Interviewer: The target is a 5'(3')-deoxyribonucleotidase from Cytophagales: MPKRLNMSRKKTIAIDMDNVLVDIETNWINWYERELGVRVTREAMRGIPEDQAFPDPEAARKLLYQPGFFRGAPLMEGALEALEELNREYEIYIVSAAMEFPNSLLEKHDWIAEHFPFISWRNIVLCGDKSVIATDYMIDDHLKNLDFCKGIPVLFTAGHNIHVTKYTRVNNWKEATALFKRYLVA

The starting design is a 68-residue minibinder: SALEREIAGLLAEFGTIYIIVDVRDPRAKAFGEKTLAPALSRMARRGEARAVLVLRNKKYMVFEVEAP

The two are predicted to dock like this:
């Protein structure tokens, strides 16, 4: 009767933050409406870069520098439950290209600590260039991060990427969890 | 502004209007982003209109604007 010995290390997943763990699209729409008075519908954002989807793109971009924009952003639906489940079988790294907005660094750190306290600070990567990340899997909403990742890429659906056909796609965390559970038995 | 007064007048007459900006024309795109959008923002902050961007693609930017 063979017994399975768990002598190998867990496979690793690099998980993107913005539009994967954090619902930046909803947050930006709500901030724009609150500060600028115009509501952008999700339909209006489909298939267009987020920074071009707002009526006043310069004003929209300035919102990313406002205190609280990142700190108060909503959790992506299902992300907490998914990471709790996947963390039992995988070693999870939260990876964000946060250096694009250096003002976001503390806010993103504090946001992760609030929502994912079970993820060690050693497993948080705030960086510029994600191509240096050598995890077994990467889940991200942007092709630029997936095109040169060293691991197996997974595309998380966002409004700007709805026409992309290049990668394995998951539309939500229920689908993502099921996919990564299938990878365990493969 | 003259634009805001004109929009307010149209809203008083029709209740709801649609403003279509052809973003393929650089001058119209600049007007939409630098004149129209800020005007709608000012009107919304003053409670004079409710504005929704209902379409944005490579060709058009379409606002639905309604009386408060």
């Amino acid at each position: 009767m063979p017994k399975r010995l768990n002598m190998s290390r867990k496979k690793t997943i690099a998980i993107d933050m913005d539009n994967v763990l954090v619902d930046i699209e909803t947050n930006w729409i709500n901030w724009y409406e609150r500060e600028l008075g115009v509501r952008v519908t999700r339909e209006a954002m489909r298939g267009i870069p987020e920074d071009q989807a707002f009526p006043d793109p310069e004003a929209a971009r300035k919102l990313l520098y406002q205190p609280g924009f990142f700190r108060g952003a909503p959790l992506m639906e299902g992300a907490l439950e998914a990471l709790e489940e996947l963390n039992r079988e995988y070693e999870i790294y939260i990876v964000s290209a946060a250096m694009e907005f250096p003002n976001s660094l503390l806010e993103k750190h504090d946001w992760i600590a609030e929502h994912f306290p079970f993820i060690s600070w050693r497993n948080i990567v705030l960086c510029g260039d994600k191509s240096v990340i050598a995890t077994d899997y990467m889940i991200d909403d942007h092709l630029k991060n997936l095109d040169f990742c060293k691991g197996i890429p997974v595309l998380f659906t966002a409004g700007h990427n709805i026409h992309v056909t290049k990668y394995t796609r998951v539309n939500n965390w229920k689908e993502a969890t099921a996919l990564f559970k299938r990878y365990l038995v493969a | 502004s003259a634009l805001e007064r004109e929009i307010a007048g149209l809203l008083a007459e029709f209740g709801t209007i649609y403003i279509i900006v052809d973003v393929r024309d650089p001058r119209a795109k600049a007007f939409g982003e630098k004149t129209l959008a800020p005007a709608l923002s000012r009107m919304a902050r003053r409670g004079e209109a409710r504005a929704v961007l209902v379409l944005r693609n490579k060709k058009y930017m379409v606002f639905e604007v309604e009386a408060p």

How does it sit?

Designer: Its second strand pairs, backbone to backbone, with target R39 and T41, while its second helix lies along target L36, G37 and P55 to P57. All structures and outcomes here are computed predictions, with nothing measured in an assay.

Interviewer: Binder E33 touches target P57, and binder A51 meets target V38 and R39. What do E33D and A51F do?

Designer: This mutant is predicted to bind far more weakly, with no reliable placement. Phenylalanine may crowd the strand pairing, but either change could be responsible.

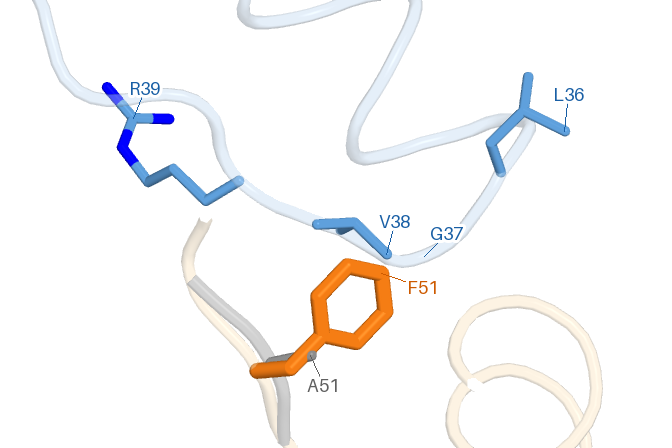
A51F laid onto the earlier pose near target V38 and R39, with the old side chain gray, the new orange and the target blue. Only one of the repeated predictions is pictured each time, with dashes for its possible hydrogen bonds; the text counts only contacts that most of the models share.

Interviewer: Back to the start, with S41R and L53M? S41 hydrogen-bonds to target L36's backbone, and L53 rests against target V40, A44 and P55.

Designer: They come out far behind in the prediction. Arginine bonds to target E35's backbone instead, and methionine keeps the strand pairing but trades target A44 for F54. The longer side chains may fit less snugly.

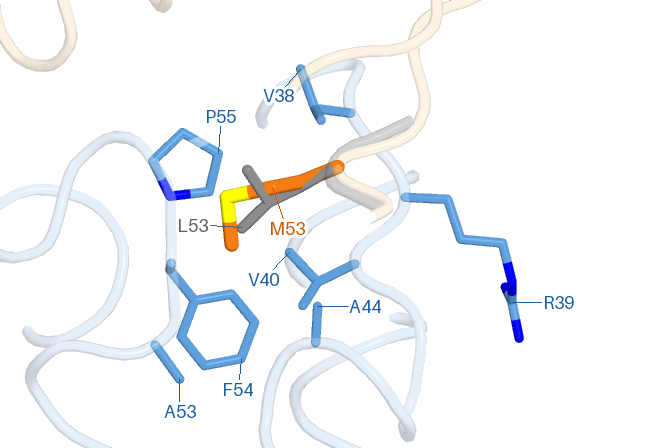
L53M among target V40, A44, F54 and P55.

Interviewer: And L40F with L55N? These leucines only graze target V38 and A44, respectively.

Designer: Predicted binding is weaker. Phenylalanine gains contact with target V38, but binder S41 loses its hydrogen bond, perhaps because the ring nudges the helix.

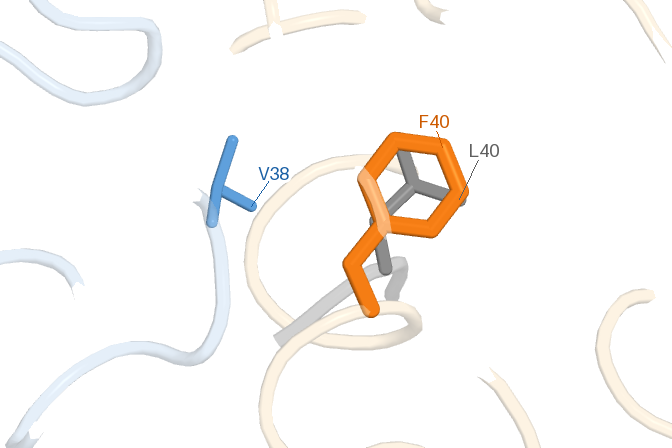
L40F beside target V38.

Interviewer: What about A51R, beside target V38, with R56E? R56 touches target A44 and I48 and bonds to target Q52's backbone.

Designer: That mutant falls far behind in the prediction. The binder sits differently, and neither new residue holds a contact. Glutamate cannot donate a hydrogen bond as arginine does, which may contribute.

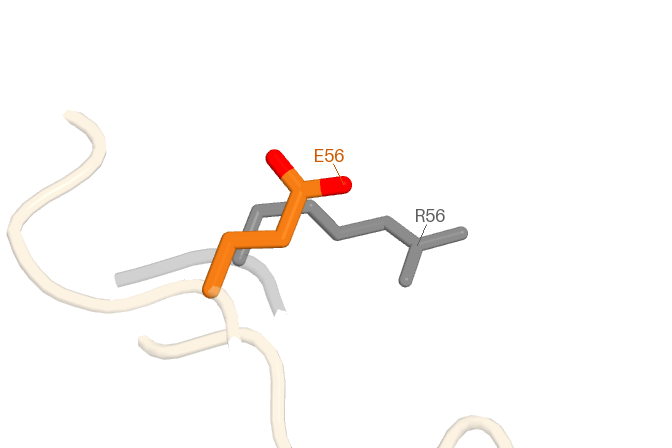
R56E, with the old binder laid onto the new pose and no target residue close enough to draw.

Interviewer: Suppose R56E, by target I48, comes with L40F, by target V38?

Designer: Much weaker binding is predicted, and no dependable pose emerges. Both glutamate mutants fare badly, though neither isolates that change.

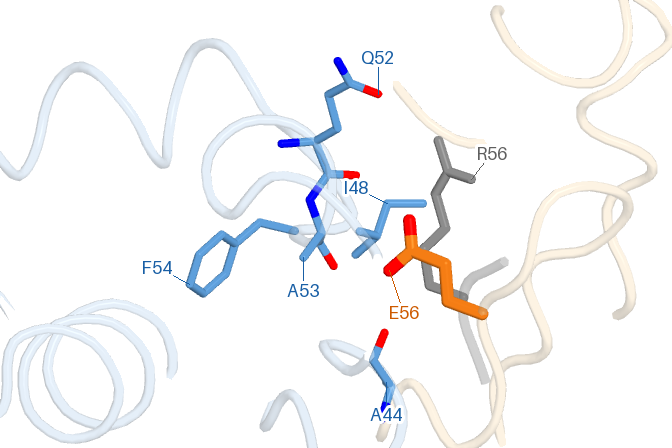
R56E laid onto the earlier pose near target A44, I48 and Q52.

Interviewer: How about S41N, at the bond to target L36, with V54K, where valine skims target T41 and A44?

Designer: The prediction puts them far behind, without a settled placement. The serine's bond may need a compact donor, but there are no contacts to confirm that.

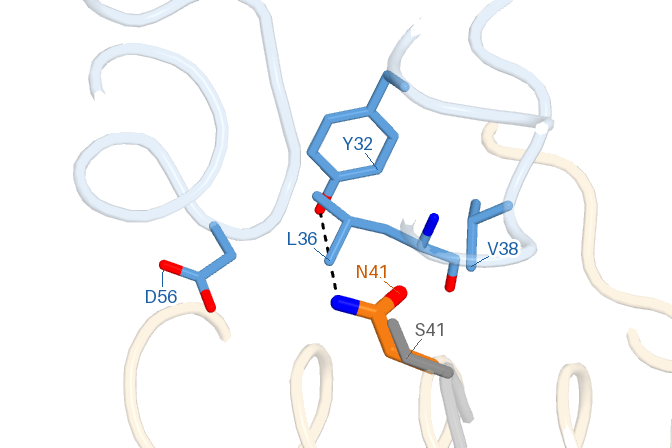
S41N near target Y32, L36 and V38.

Interviewer: Binder A44 rests on target G37, and R56 reaches target I48 and Q52. What follows from A44G and R56S?

Designer: A large loss in predicted binding. Glycine hardly meets target G37, and serine retains only target A44. Trimming both side chains probably removes too much contact.

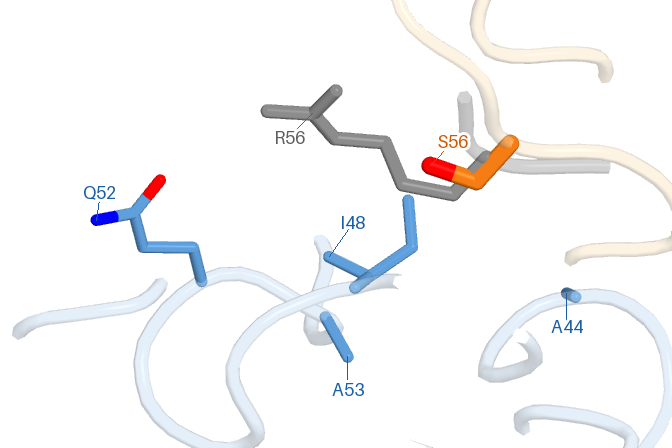
R56S with target A44, I48 and Q52.

Interviewer: And A8R with N57D? A8 makes no lasting contact, and N57, in a loop, brushes target I48.

Designer: Predicted binding is about unchanged, so the starting design stays. Arginine makes no lasting contact and aspartate still brushes target I48, suggesting these peripheral positions tolerate charge.

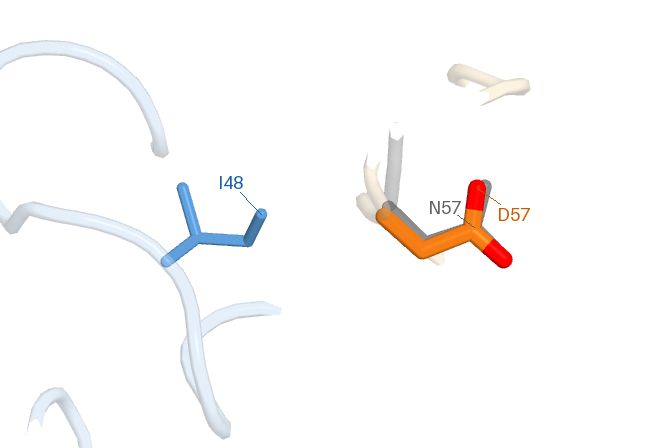
N57D beside target I48.

Interviewer: What of L53A and R56Q? The leucine covers target V40, A44 and P55, and the arginine target A44, I48 and Q52.

Designer: This mutant is predicted to bind more weakly. Alanine keeps its backbone bonds but loses target A44 and P55. Glutamine preserves arginine's contacts and adds target A53, so the missing leucine is the likelier cause.

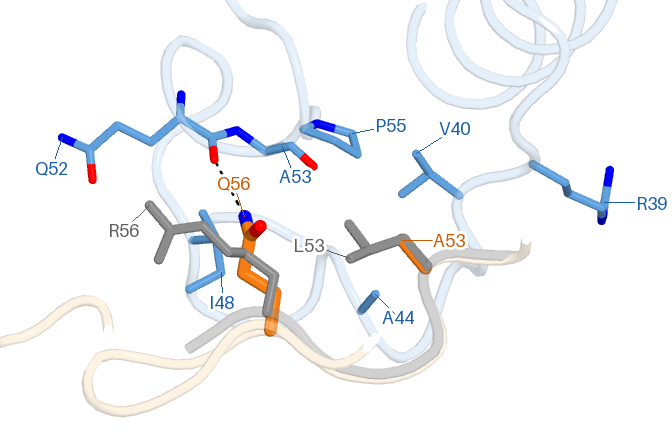
L53A and R56Q with target V40, A44, I48, A53 and P55.

Interviewer: How does E33D, by target P57, fare with A28N, where alanine holds no contact?

Designer: It lands far behind in the prediction, with no trustworthy pose. Aspartate suits helices less than glutamate and might weaken this one, but neither E33D mutant separates it from its partner.

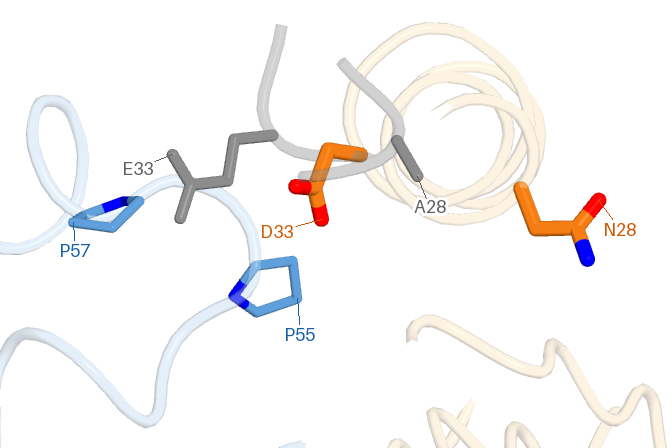
E33D and A28N, with target P55 and P57.

Interviewer: And R45M with A51W? R45 lightly touches target E35 and L36, and A51 sits against target V38.

Designer: They are predicted to bind much more weakly, and the placement is uncertain. Phenylalanine, arginine and tryptophan at binder 51 all accompany large losses, hinting at limited room.

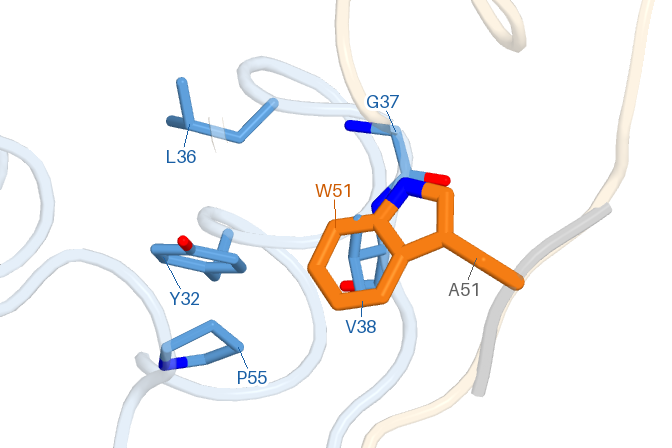
A51W laid onto the earlier pose near target L36, G37 and V38.

Interviewer: What happens with P38L and A44V? The proline grazes target D56, and the alanine meets target G37.

Designer: The pair comes out behind in the prediction. Valine keeps target G37, leucine holds no contact, and binder K34 gains a salt bridge to target D56. But binder A37 loses target P55 and D56, so the helix probably shifts.

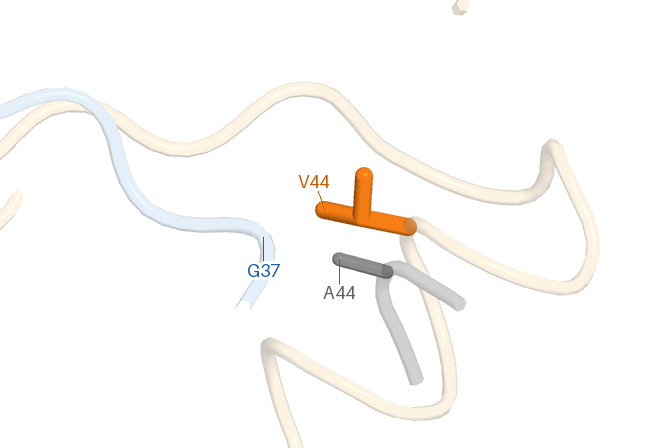
A44V against target G37.

Interviewer: Consider A37L and L40W, where A37 touches target P55 and D56, and L40 is marginally on target V38.

Designer: Predicted binding is far weaker. Leucine keeps only target P55, tryptophan finds no stable partner, and binder E33 loses target P57. The added bulk apparently buys little contact.

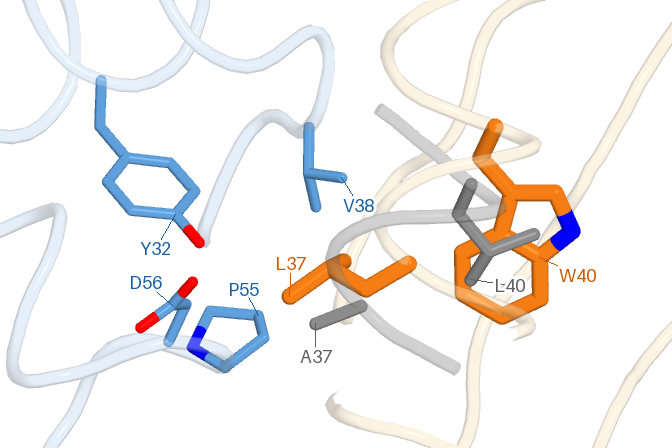
A37L and L40W near target V38, P55 and D56.

Interviewer: What about A37Y, at that spot by target P55 and D56, with V52Y, where valine lies against target R39?

Designer: This mutant is predicted to bind more tightly and becomes the best design so far. Y37 keeps both contacts, adds target V38 and Y32, and hydrogen-bonds to the latter. Y52 stays on target R39. A ring with a polar tip plausibly suits the partly greasy patch around Y37, though either tyrosine could be helping.

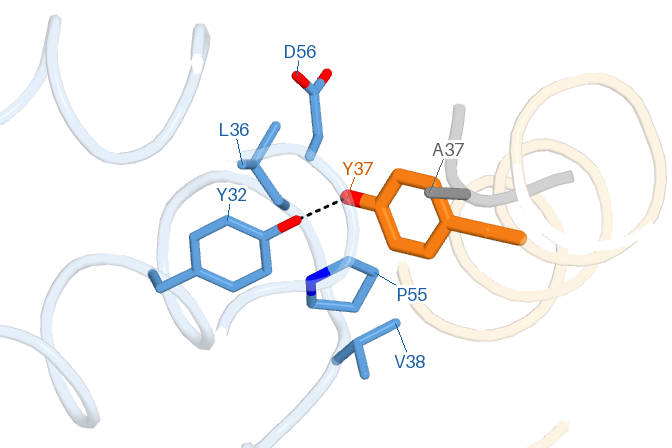
A37Y among target Y32, V38, P55 and D56.

Interviewer: On that design, what do R56N and N57G do? R56 touches target A44, I48 and Q52, while N57 now has no regular partner.

Designer: They come out ahead in the prediction, and both are carried forward. Asparagine keeps target A44 and bonds to target A53's backbone instead of Q52's. Glycine makes no lasting contact. It may ease the loop's turn, but the contacts don't clearly explain the gain.

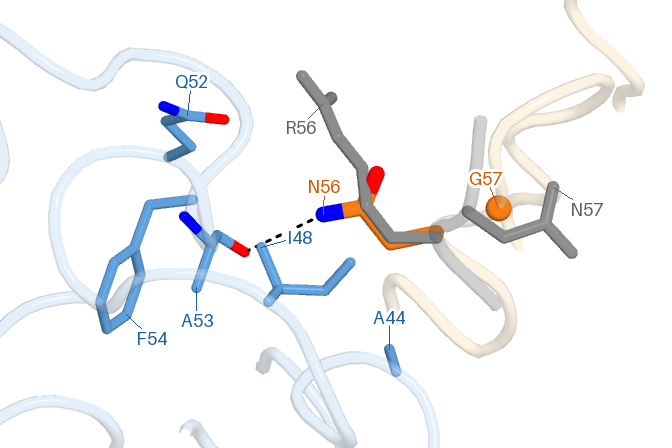
R56N and N57G with target A44, I48, Q52 and A53.

Interviewer: From there, A51V and N56Q? A51 now makes only its backbone bond to target R39, and N56 meets target A44 and A53.

Designer: Tighter binding is predicted, making this the best design so far. Valine, a good strand former, restores contact with target V38. Glutamine touches target I48 and bonds to the backbones of target A44 and A53. Each change seems to fill a small gap, though their shares are unknown.

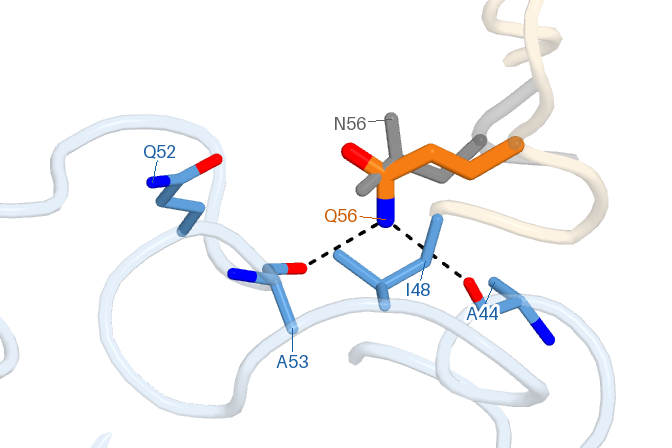
N56Q with target A44, I48 and A53.

Interviewer: And adding V54N and L55V? V54 skims target T41, E43 and A44, and L55 skims target A44.

Designer: That mutant drops far behind in the prediction. N54 makes a backbone bond to target T41 and V55 still skims target A44, but binder Q56 loses both hydrogen bonds. The strand may be shifting.

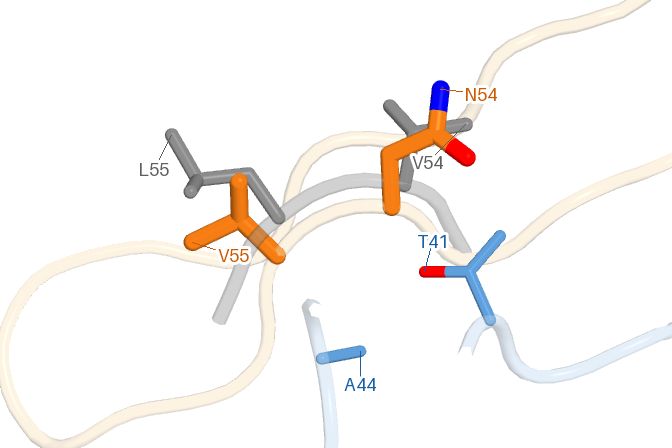
V54N and L55V near target T41 and A44.

Interviewer: What if the best design so far takes Y52D and L53S instead? Y52 lies on target R39, and L53 on target V40, A44 and P55.

Designer: It is predicted to bind far more weakly. Aspartate touches target T41 rather than R39, despite the arginine's opposite charge. Serine keeps the strand pairing but loses target A44, as does binder Q56. Backbone bonds probably need nonpolar packing beside them.

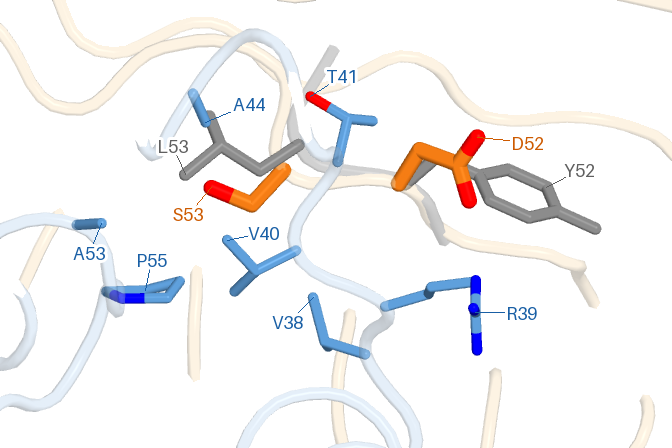
L53S and Y52D with target R39, V40, T41, A44 and P55.

Interviewer: Which design is best overall?

Designer: The one carrying A37Y, A51V, V52Y, N57G and glutamine at 56: SALEREIAGLLAEFGTIYIIVDVRDPRAKAFGEKTLYPALSRMARRGEARVYLVLQGKKYMVFEVEAP

It comes out far ahead of the start in the prediction, with a confidently modelled interface. Of Y37's contacts, only target P55 persists there, so its hydrogen bond is uncertain.

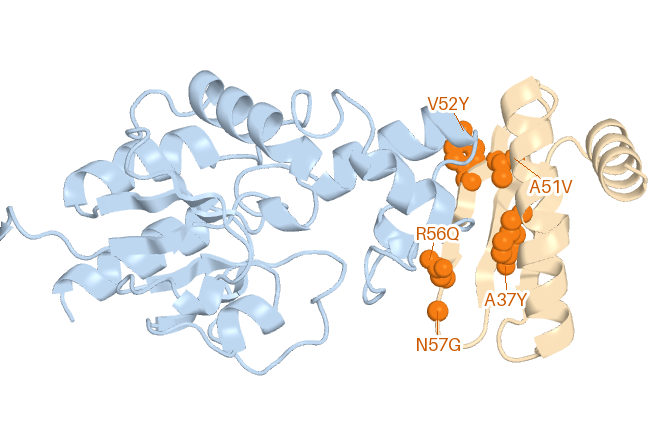
The final complex, target pale blue and binder pale orange, with side chains that differ from the start as orange spheres.

Interviewer: So what does this target want?

Designer: The predictions favor a strand paired with target R39 and T41, offering valine at binder 51 for target V38, tyrosine at 52 along target R39, and leucine at 53 for target V40, A44 and P55. At binder 56 they favor a neutral amide that bonds to the target's backbone, followed by glycine. Binder Y37 and F63 cover target P55, while the helix keeps compact S41 and A44 against target L36 and G37, with R45 reaching target E35.

They disfavor bulk at binder 40, 41 and 51, shrinking 53, swapping the nonpolar residues at 54 and 55 for polar ones, and acids at 52 and 56 or aspartate at 33. Since every mutant pairs two changes, these preferences remain inferences.